# Side-chain replacements in a nanobody against a *Rickettsia felis* integrase DNA-binding domain-containing protein

Lys62 stood out on the target, an integrase DNA-binding domain-containing protein from *Rickettsia felis*, because it offered both a charge and a hydrocarbon stem. It formed salt bridges with Glu50 and Asp58 of the starting nanobody and lay against that binder's Ile33 and Phe52. Elsewhere, the binder's third complementarity-determining region (CDR3) followed the target from Leu76 to Val81.

Target sequence: MRKQPLYFNFTKNNLLKIEPPREKRTLYKDTKEKGLVLIVSYGGSKTFYLAQMVKDEYKRIKLGRFPDLPVEEARLMSTPVEK

Starting nanobody: QVQLAETGGGLVQPGGARTLSCAASESDFKINIMGWYRQAPGKPRELVAEIFIYGSTDYGDSLKGRFTISRDNAANTVNLQMNNLAPEDTALYYCNAIEVLRRRVRNYWGQGTQVTVSS

The predicted pose of the binder on its target:
């Protein structure tokens, strides 16, 4: 069984390599963008979420499906507003 | 502010078909997710279908192939084609739209449109 680190740089190639989990869905975190996570289901679907604390509650908001939603766009959706 | 205008509800015979439509007003941001939820009396609201901006879809577990969601991004509309309707599909159907940009999340709901399936 191959281990995938739970916290790594989200690149298209790295995300394509992730295989469906065998027991329970797996949550991965991007090293480049705080709050960007990927959840991989038993069926192999890979869905980006924005994870953030709002008033002491941890919340995850669906952003879109990999690879249809590109990593770069998912990161933009997760980056705080500064401009 | 995004406002959602739902159409297409009404009375339908068992085995019949119906298309629900929802139009979103103009938005400062792209609408990342549009979809439909439903709520029958005495039951919790449940996902019927959702469609992401680039066309990926998710469907509720109990709907197995009878419903098809589609969207027109240029018109900011989402449609739900419902086929082979049964009495258990009777519910108030709500349009939902979600904008996410730069960590800002805005979640919009329509007022709901009733679909009633009766013999």
């Amino acid at each position: 069984m191959r281990k995938q680190p739970l916290y790594f740089n989200f690149t298209k190639n790295n995300l394509l390599k992730i295989e469906p989990p065998r027991e329970k869905r797996t949550l991965y975190k991007d090293t480049k963008e705080k709050g960007l996570v990927l959840i991989v289901s038993y069926g192999g679907s890979k869905t980006f979420y924005l994870a953030q604390m709002v008033k002491d509650e941890y919340k995850r908001i669906k952003l879109g499906r990999f690879p249809d939603l590109p990593v770069e766009e998912a990161r933009l959706m997760s980056t705080p507003v500064e401009k | 502010q995004v406002q959602l205008a739902e159409t297409g509800g009404g009375l339908v015979q068992p085995g019949g078909a119906r298309t629900l439509s929802c139009a979103a007003s103009e938005s400062d941001f792209k609408i990342n997710i549009m979809g439909w939820y439903r709520q029958a009396p005495g039951k919790p609201r449940e996902l019927v279908a959702e469609i992401f901006i680039y066309g990926s879809t998710d469907y509720g577990d109990s709907l197995k192939g009878r419903f098809t969601i589609s969207r027109d991004n240029a018109a900011n509309t989402v449609n739900l084609q419902m086929n082979n309707l049964a009495p258990e599909d009777t519910a108030l159907y709500y349009c939902n739209a979600i904008e996410v940009l730069r960590r800002r999340v805005r979640n919009y709901w329509g007022q709901g449109t009733q679909v009633t399936v009766s013999s």

All structures and binding effects described here were predicted by computation, and none was measured experimentally. Numbering is sequential along each chain and follows no antibody scheme. Every replacement was made in the binder, and each variant was compared with the working design, the best found up to that point.

## Phe52→Arg

Phe52 in CDR2 rested on target Lys62, Leu63 and Gly64. With arginine there, the nanobody was predicted to bind far more weakly, and the replacement was discarded. No reliable pose emerged, plausibly because a flat nonpolar ring had given way to a positive charge beside the target's lysine.

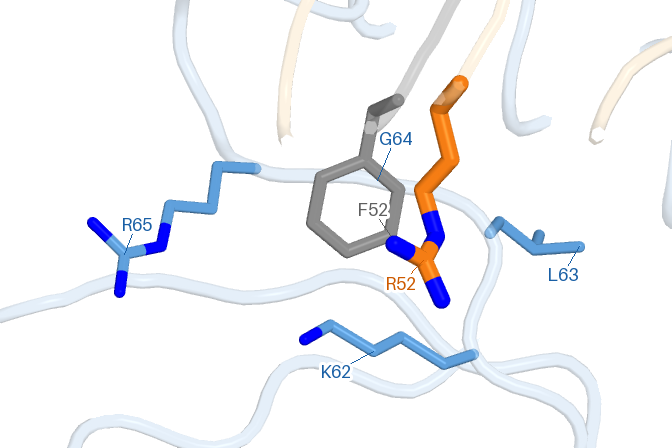
Phe52→Arg beside target Lys62, Leu63, Gly64 and Arg65, with the old side chain gray, the new one orange and target residues blue. Only one of the repeated predictions is pictured each time, with dashes for its possible hydrogen bonds; some don't hold up in repeat predictions, and the text doesn't count them.

## Arg103→Ser and Arg104→Phe

In CDR3, Arg103 hydrogen-bonded to target Lys34, Gln52 and Met77 and touched Leu50 and Ser78 through Pro80; Arg104 touched target Val81. Predicted binding was essentially unchanged, and the pair was not adopted. Ser103 kept the backbone bond to target Met77 and reached Gln52 through its own backbone, while Phe104 found no steady partner. Main-chain bonding may explain why the shorter residue sufficed.

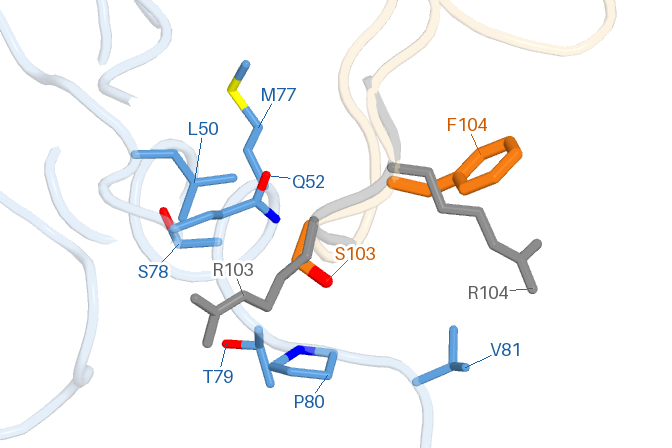
Arg103→Ser and Arg104→Phe with target Leu50, Gln52 and Met77 through Val81.

## Phe52→Tyr and Tyr54→Arg

Phe52 covered target Lys62 through Gly64, while Tyr54, also in CDR2, lay against target Asp68, Leu69 and Glu73, hydrogen-bonding to the last. The pair brought a large predicted loss and was dropped. The model could not place this variant confidently. An added hydroxyl may have fitted poorly at position 52, but this variant alone could not separate the replacements.

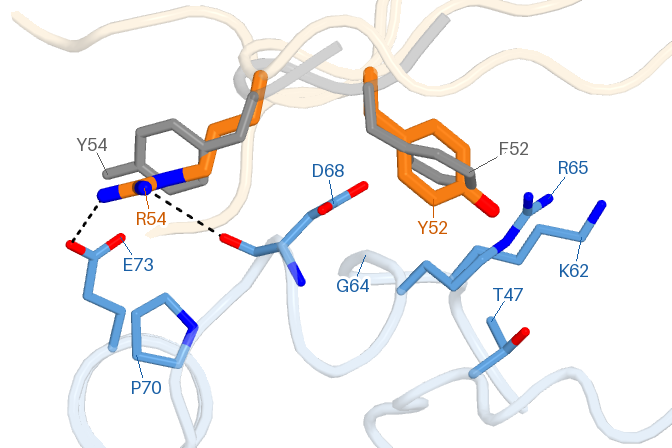
Phe52→Tyr and Tyr54→Arg near target Lys62, Gly64, Asp68 and Glu73.

## Leu101→Tyr

Leu101 in CDR3 only grazed target Met77. The tyrosine variant was predicted to bind more tightly and became the working design. Tyr101 made the same marginal contact, so the contacts did not explain the gain.

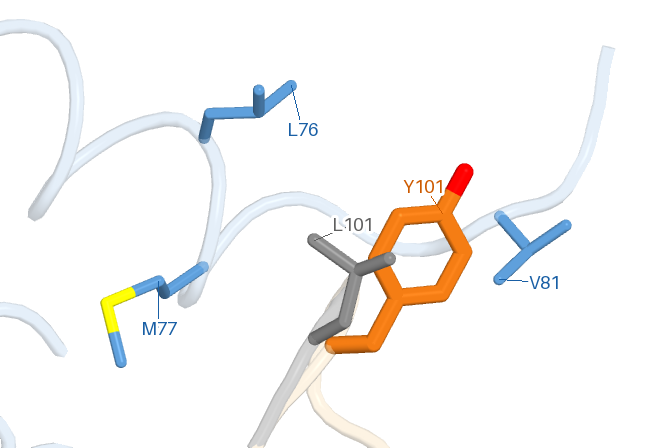
Leu101→Tyr near target Leu76, Met77 and Val81.

## Tyr54→Arg

Tyr54, which contacted target Asp68, Leu69 and Glu73, was now replaced alone. By the model, the variant was about as likely to bind, and tyrosine stayed. Arg54 formed a salt bridge with target Glu73 and a hydrogen bond to the Asp68 backbone, although binder Arg103 lost a bond to the target's Ala51 backbone. The acidic patch apparently accommodated arginine, which pointed to Tyr52, or the combination, as the cause of the earlier loss.

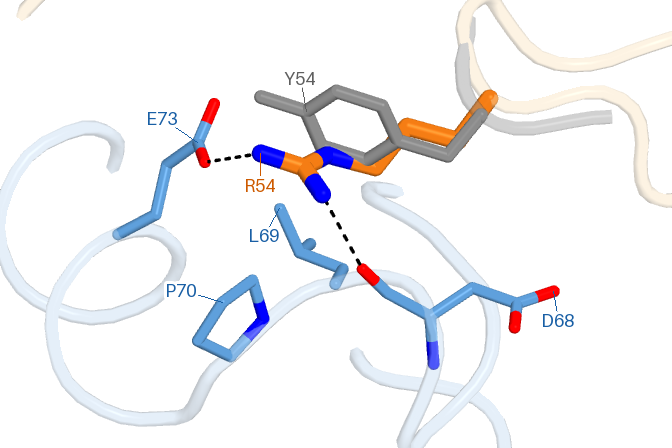
Tyr54→Arg with target Asp68, Leu69, Pro70 and Glu73.

## Ser56→Arg and Arg102→Pro

Ser56 in CDR2 touched target Arg65 and hydrogen-bonded to Asp68. Arg102 in CDR3 lay across target Leu76 and Thr79 through Val81, bonding to the backbone at Met77, Thr79 and Pro80. Together the replacements were predicted to destabilize the complex severely and were rejected. No dependable pose remained. Proline cannot donate a backbone hydrogen bond, and Arg56 may have repelled target Arg65; either could have contributed.

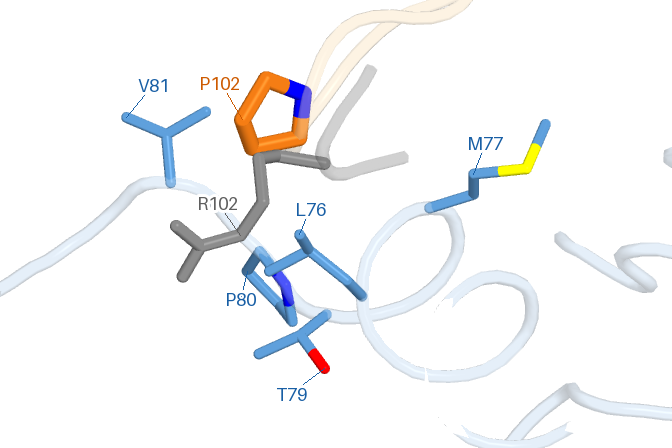
Arg102→Pro, overlaid on the earlier design's pose, with target Leu76, Met77 and Thr79 through Val81.

## Tyr54→His and Asp58→Glu

Tyr54 occupied the target's Asp68–Glu73 patch, and Asp58 in CDR2 paired with target Lys62 and Arg65. The result was a predicted loss, so neither replacement was kept. His54 still hydrogen-bonded to target Glu73, and Glu58 preserved the salt bridges. Binder Thr57 gained a backbone bond to target Arg65, but binder Lys30 lost its salt bridge to target Glu73. Reduced contact around that glutamate may have been responsible.

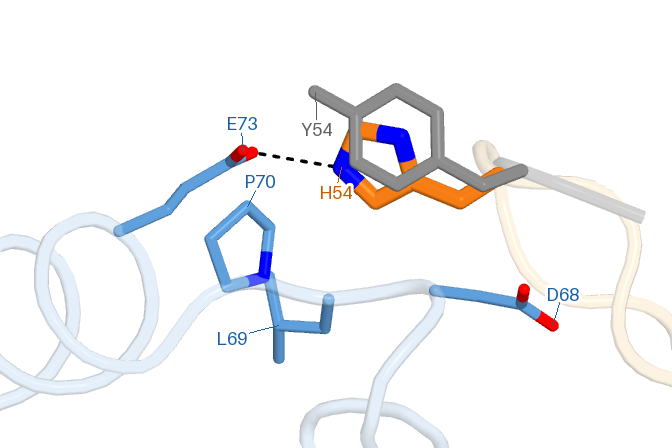
Tyr54→His with target Asp68, Leu69, Pro70 and Glu73.

## Glu50→Leu and Arg102→Phe

Glu50 in CDR2 formed a salt bridge with target Lys62, and Arg102 bonded to the target backbone around Thr79. This variant was far less likely to bind, by the model, and was set aside. It had no trustworthy pose. Neither nonpolar side chain could reproduce the original polar interactions, a probable cause that could not be divided between them.

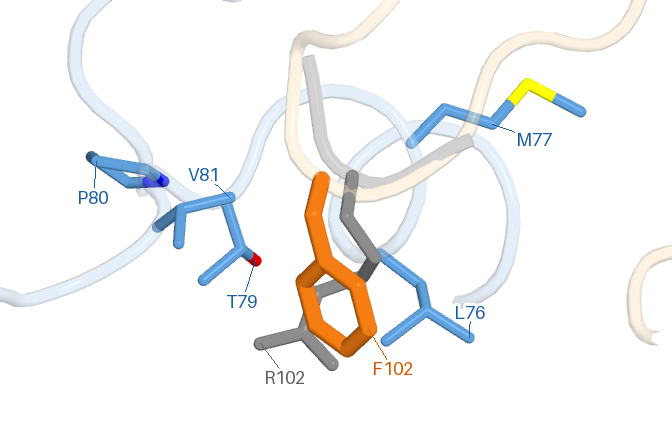
Arg102→Phe with target Leu76, Met77 and Thr79 through Val81.

## Tyr54→Gly and Ser56→Leu

Tyr54 and Ser56 hydrogen-bonded to target Glu73 and Asp68, respectively. Much weaker binding was predicted after their replacement, and the working design stood. The binding geometry was uncertain, but removing the ring and both hydroxyls probably left the acidic patch without suitable partners.

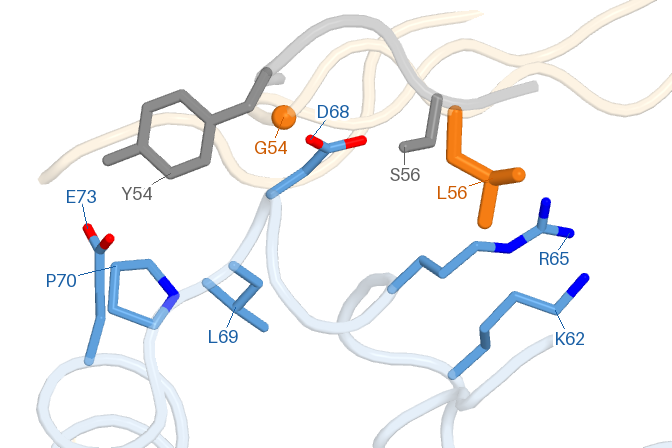
Tyr54→Gly and Ser56→Leu near target Arg65, Asp68, Leu69 and Glu73.

## Ile33→Val and Tyr54→Leu

Ile33 in CDR1 leaned on target Lys62, and Tyr54 on target Asp68, Leu69 and Glu73. A large predicted loss ruled out the pair. No convincing complex was obtained. Leucine's inability to hydrogen-bond to target Glu73 may have mattered, although a contribution from Val33 could not be excluded.

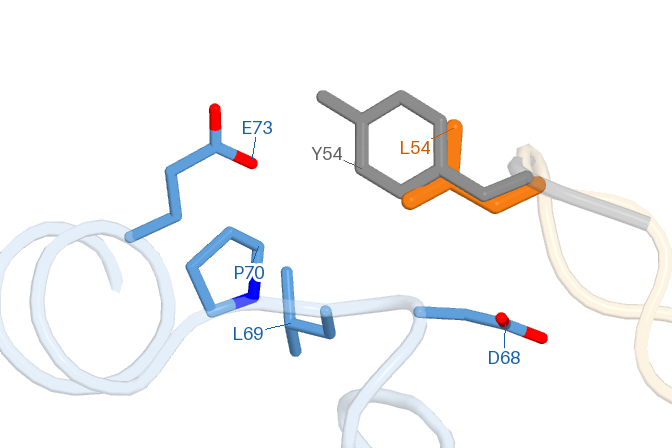
Tyr54→Leu with target Asp68, Leu69, Pro70 and Glu73.

## Arg102→Gly

Arg102 stretched along target Leu76, Met77 and Thr79 through Val81. Glycine was predicted to destabilize the complex and was not retained. It merely brushed those residues, while binder Val100 lost contact with target Met77 and binder Arg103 lost its bond to target Ala51. This single replacement suggested that the arginine both gripped the target and steadied its CDR3 neighbors.

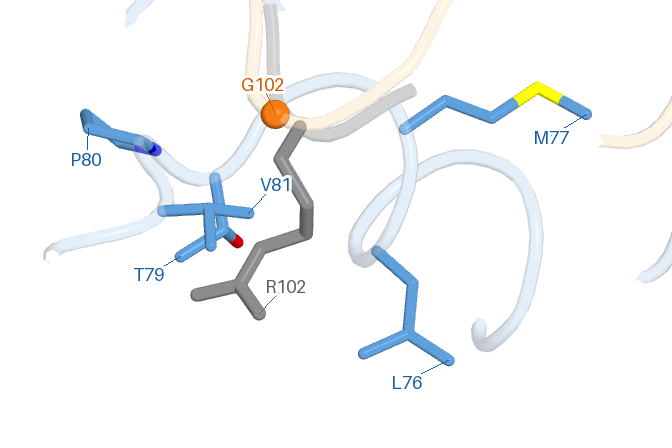
Arg102→Gly with target Leu76, Met77 and Thr79 through Val81.

## Asn32→Pro and Tyr101→Leu

Asn32 in CDR1 sat against target Met77, which Tyr101 only skimmed. The variant was predicted to bind far more weakly and was discarded. It could not be positioned reliably. Because it differed from the starting nanobody only by Pro32, the proline was the likely reason, perhaps through distortion of CDR1.

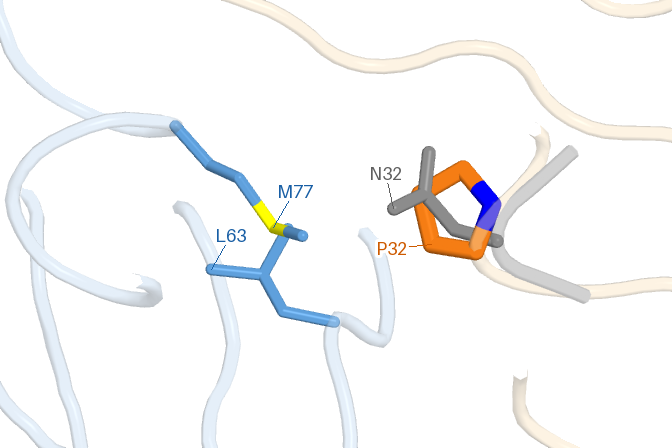
Asn32→Pro with target Leu63 and Met77.

## Asp28→Ser and Ile98→Val

Neither Asp28 in CDR1 nor Ile98 in CDR3 made persistent contact with the target. Their replacement gave a predicted gain, and both changes entered the working design. Ser28 and Val98 likewise stayed off the target, leaving the gain unexplained by contacts and attributable only to the pair.

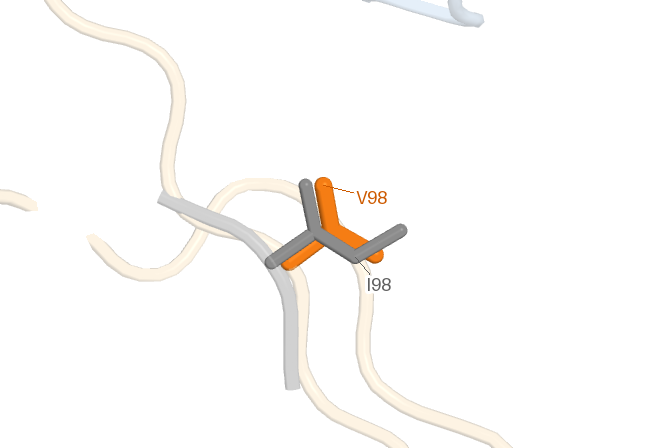
Ile98→Val, with no target residue near enough to be drawn.

## Lys30→Pro and Tyr101→Leu

Lys30 in CDR1 formed a salt bridge with target Glu73, and Tyr101 lay at the fringe of target Met77. By the model, the variant was much less likely to bind, and it was dropped. No credible pose was found. It removed a charge pair, constrained CDR1 and reversed an earlier favorable replacement, any of which might have contributed.

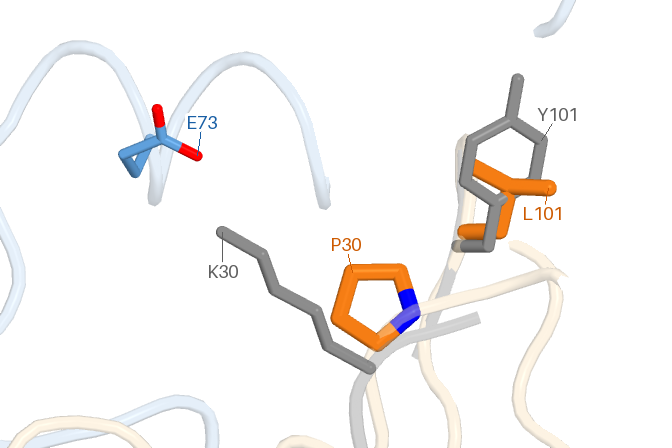
Lys30→Pro and Tyr101→Leu with target Glu73.

## Lys30→Pro and Ile33→Ser

Lys30 paired with target Glu73, and Ile33 touched target Lys62. These replacements were predicted to stabilize the complex and were carried forward. Neither new residue contacted the target steadily, but their neighbors shifted. Binder Asn32 bonded to the target's Leu63 backbone, binder Tyr54 reached target Pro70, and the backbone of binder Thr57 bonded to target Arg65. Meanwhile, binder Phe52 lost contact with target Arg65, and binder Ser56 lost its bond to target Asp68.

The loops may have settled into a better fit. Pro30 was evidently acceptable alongside Ser33 and Tyr101, so the Lys30 salt bridge appeared dispensable.

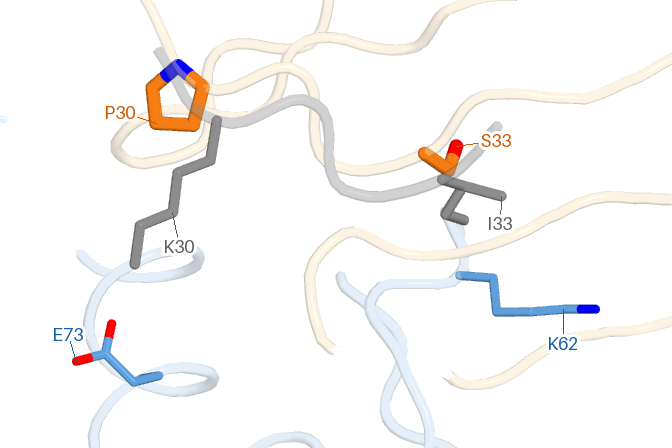
Lys30→Pro and Ile33→Ser with target Lys62 and Glu73.

## Arg102→Asn and Val105→Trp

Arg102 followed the target segment from Leu76 to Val81, and Val105, also in CDR3, touched target Ile61. The predicted loss was large, and neither replacement was kept. Trp105 spread over target Leu50, Gln52 and Lys59 through Ile61, but Asn102 held only target Val81, and binder Arg103 lost hydrogen bonds to target Ala51 and Gln52. Broader packing apparently did not compensate for the disrupted CDR3 bonds, which either replacement could have disturbed.

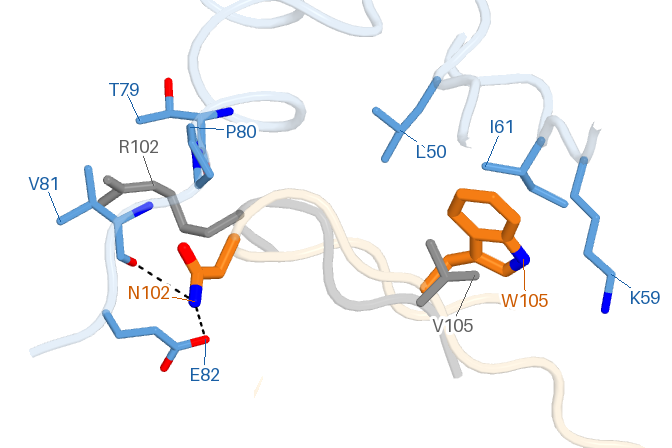
Arg102→Asn and Val105→Trp with target Leu50, Lys59, Ile61 and Thr79 through Glu82.

## Asp58→Trp and Arg104→Tyr

Asp58 formed salt bridges with target Lys62 and Arg65, whereas Arg104 by now had no lasting target contact. The variant was predicted to bind more tightly and became the working design. Trp58 lay against target Thr47, Lys62, Gly64 and Arg65, while Tyr104 remained without a partner. Binder Ser56 exchanged packing on target Arg65 for hydrogen bonds to its backbone and to Asp68. Binder Val100 and Arg103 lost their links to target Leu63 and Lys34, respectively.

An indole covering the stems of basic residues may have been worth more than the salt bridges, although its effect was not separated from that of Tyr104.

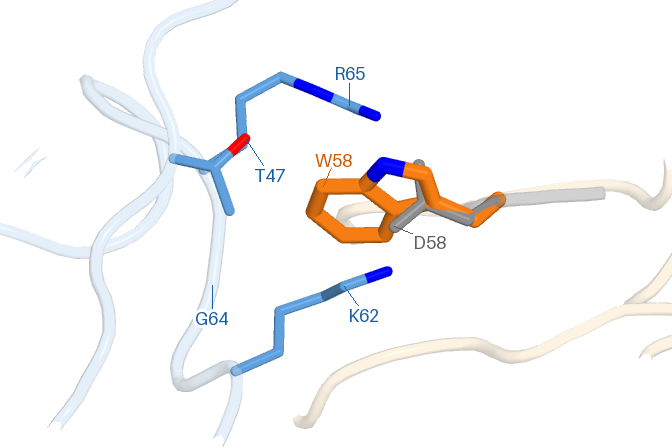
Asp58→Trp with target Thr47, Lys62, Gly64 and Arg65.

## The final design and the target's preferences

The best design combined Asp28→Ser, Lys30→Pro, Ile33→Ser, Asp58→Trp, Ile98→Val, Leu101→Tyr and Arg104→Tyr. It was predicted to bind far more tightly than the starting nanobody, with a confidently modelled interface.

Final nanobody: QVQLAETGGGLVQPGGARTLSCAASESSFPINSMGWYRQAPGKPRELVAEIFIYGSTWYGDSLKGRFTISRDNAANTVNLQMNNLAPEDTALYYCNAVEVYRRYVRNYWGQGTQVTVSS

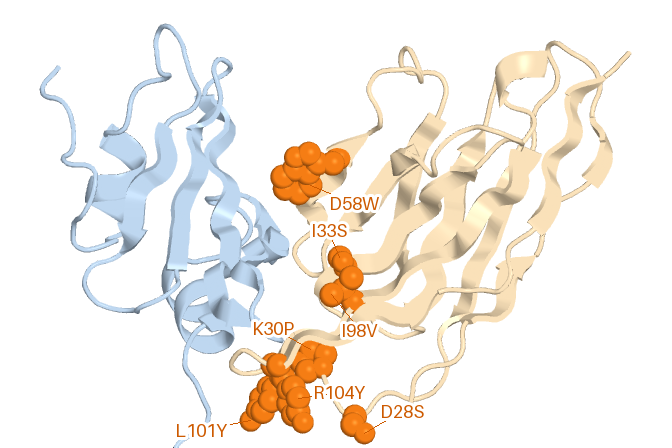
The final complex, with the target pale blue, the binder pale orange and side chains that differ from the start as orange spheres.

Against the target's Lys62–Arg65 strand, the predictions favored a binder with aromatic rings at positions 52 and 58, with Glu50 retained for charge pairing. Facing target Asp68 and Glu73, they favored a small hydrogen-bonding serine at 56 and a large residue with a polar tip, tyrosine or arginine, at 54. Along target Leu76 to Val81, they favored Arg102, whose long side chain can donate hydrogen bonds to the backbone, together with main-chain bonding at 103. Valines at 100 and 105 supplied nonpolar contacts, and Tyr101 was preferred despite scant contact.

The predictions disfavored arginine at binder position 52, proline at 32, and every variant that gave up Arg102 or Glu50 or placed histidine, leucine or glycine at 54, although much of that evidence came from paired replacements. Keeping every salt bridge was unnecessary, and added bulk was not favored where the CDR3 hydrogen bonds were lost with it.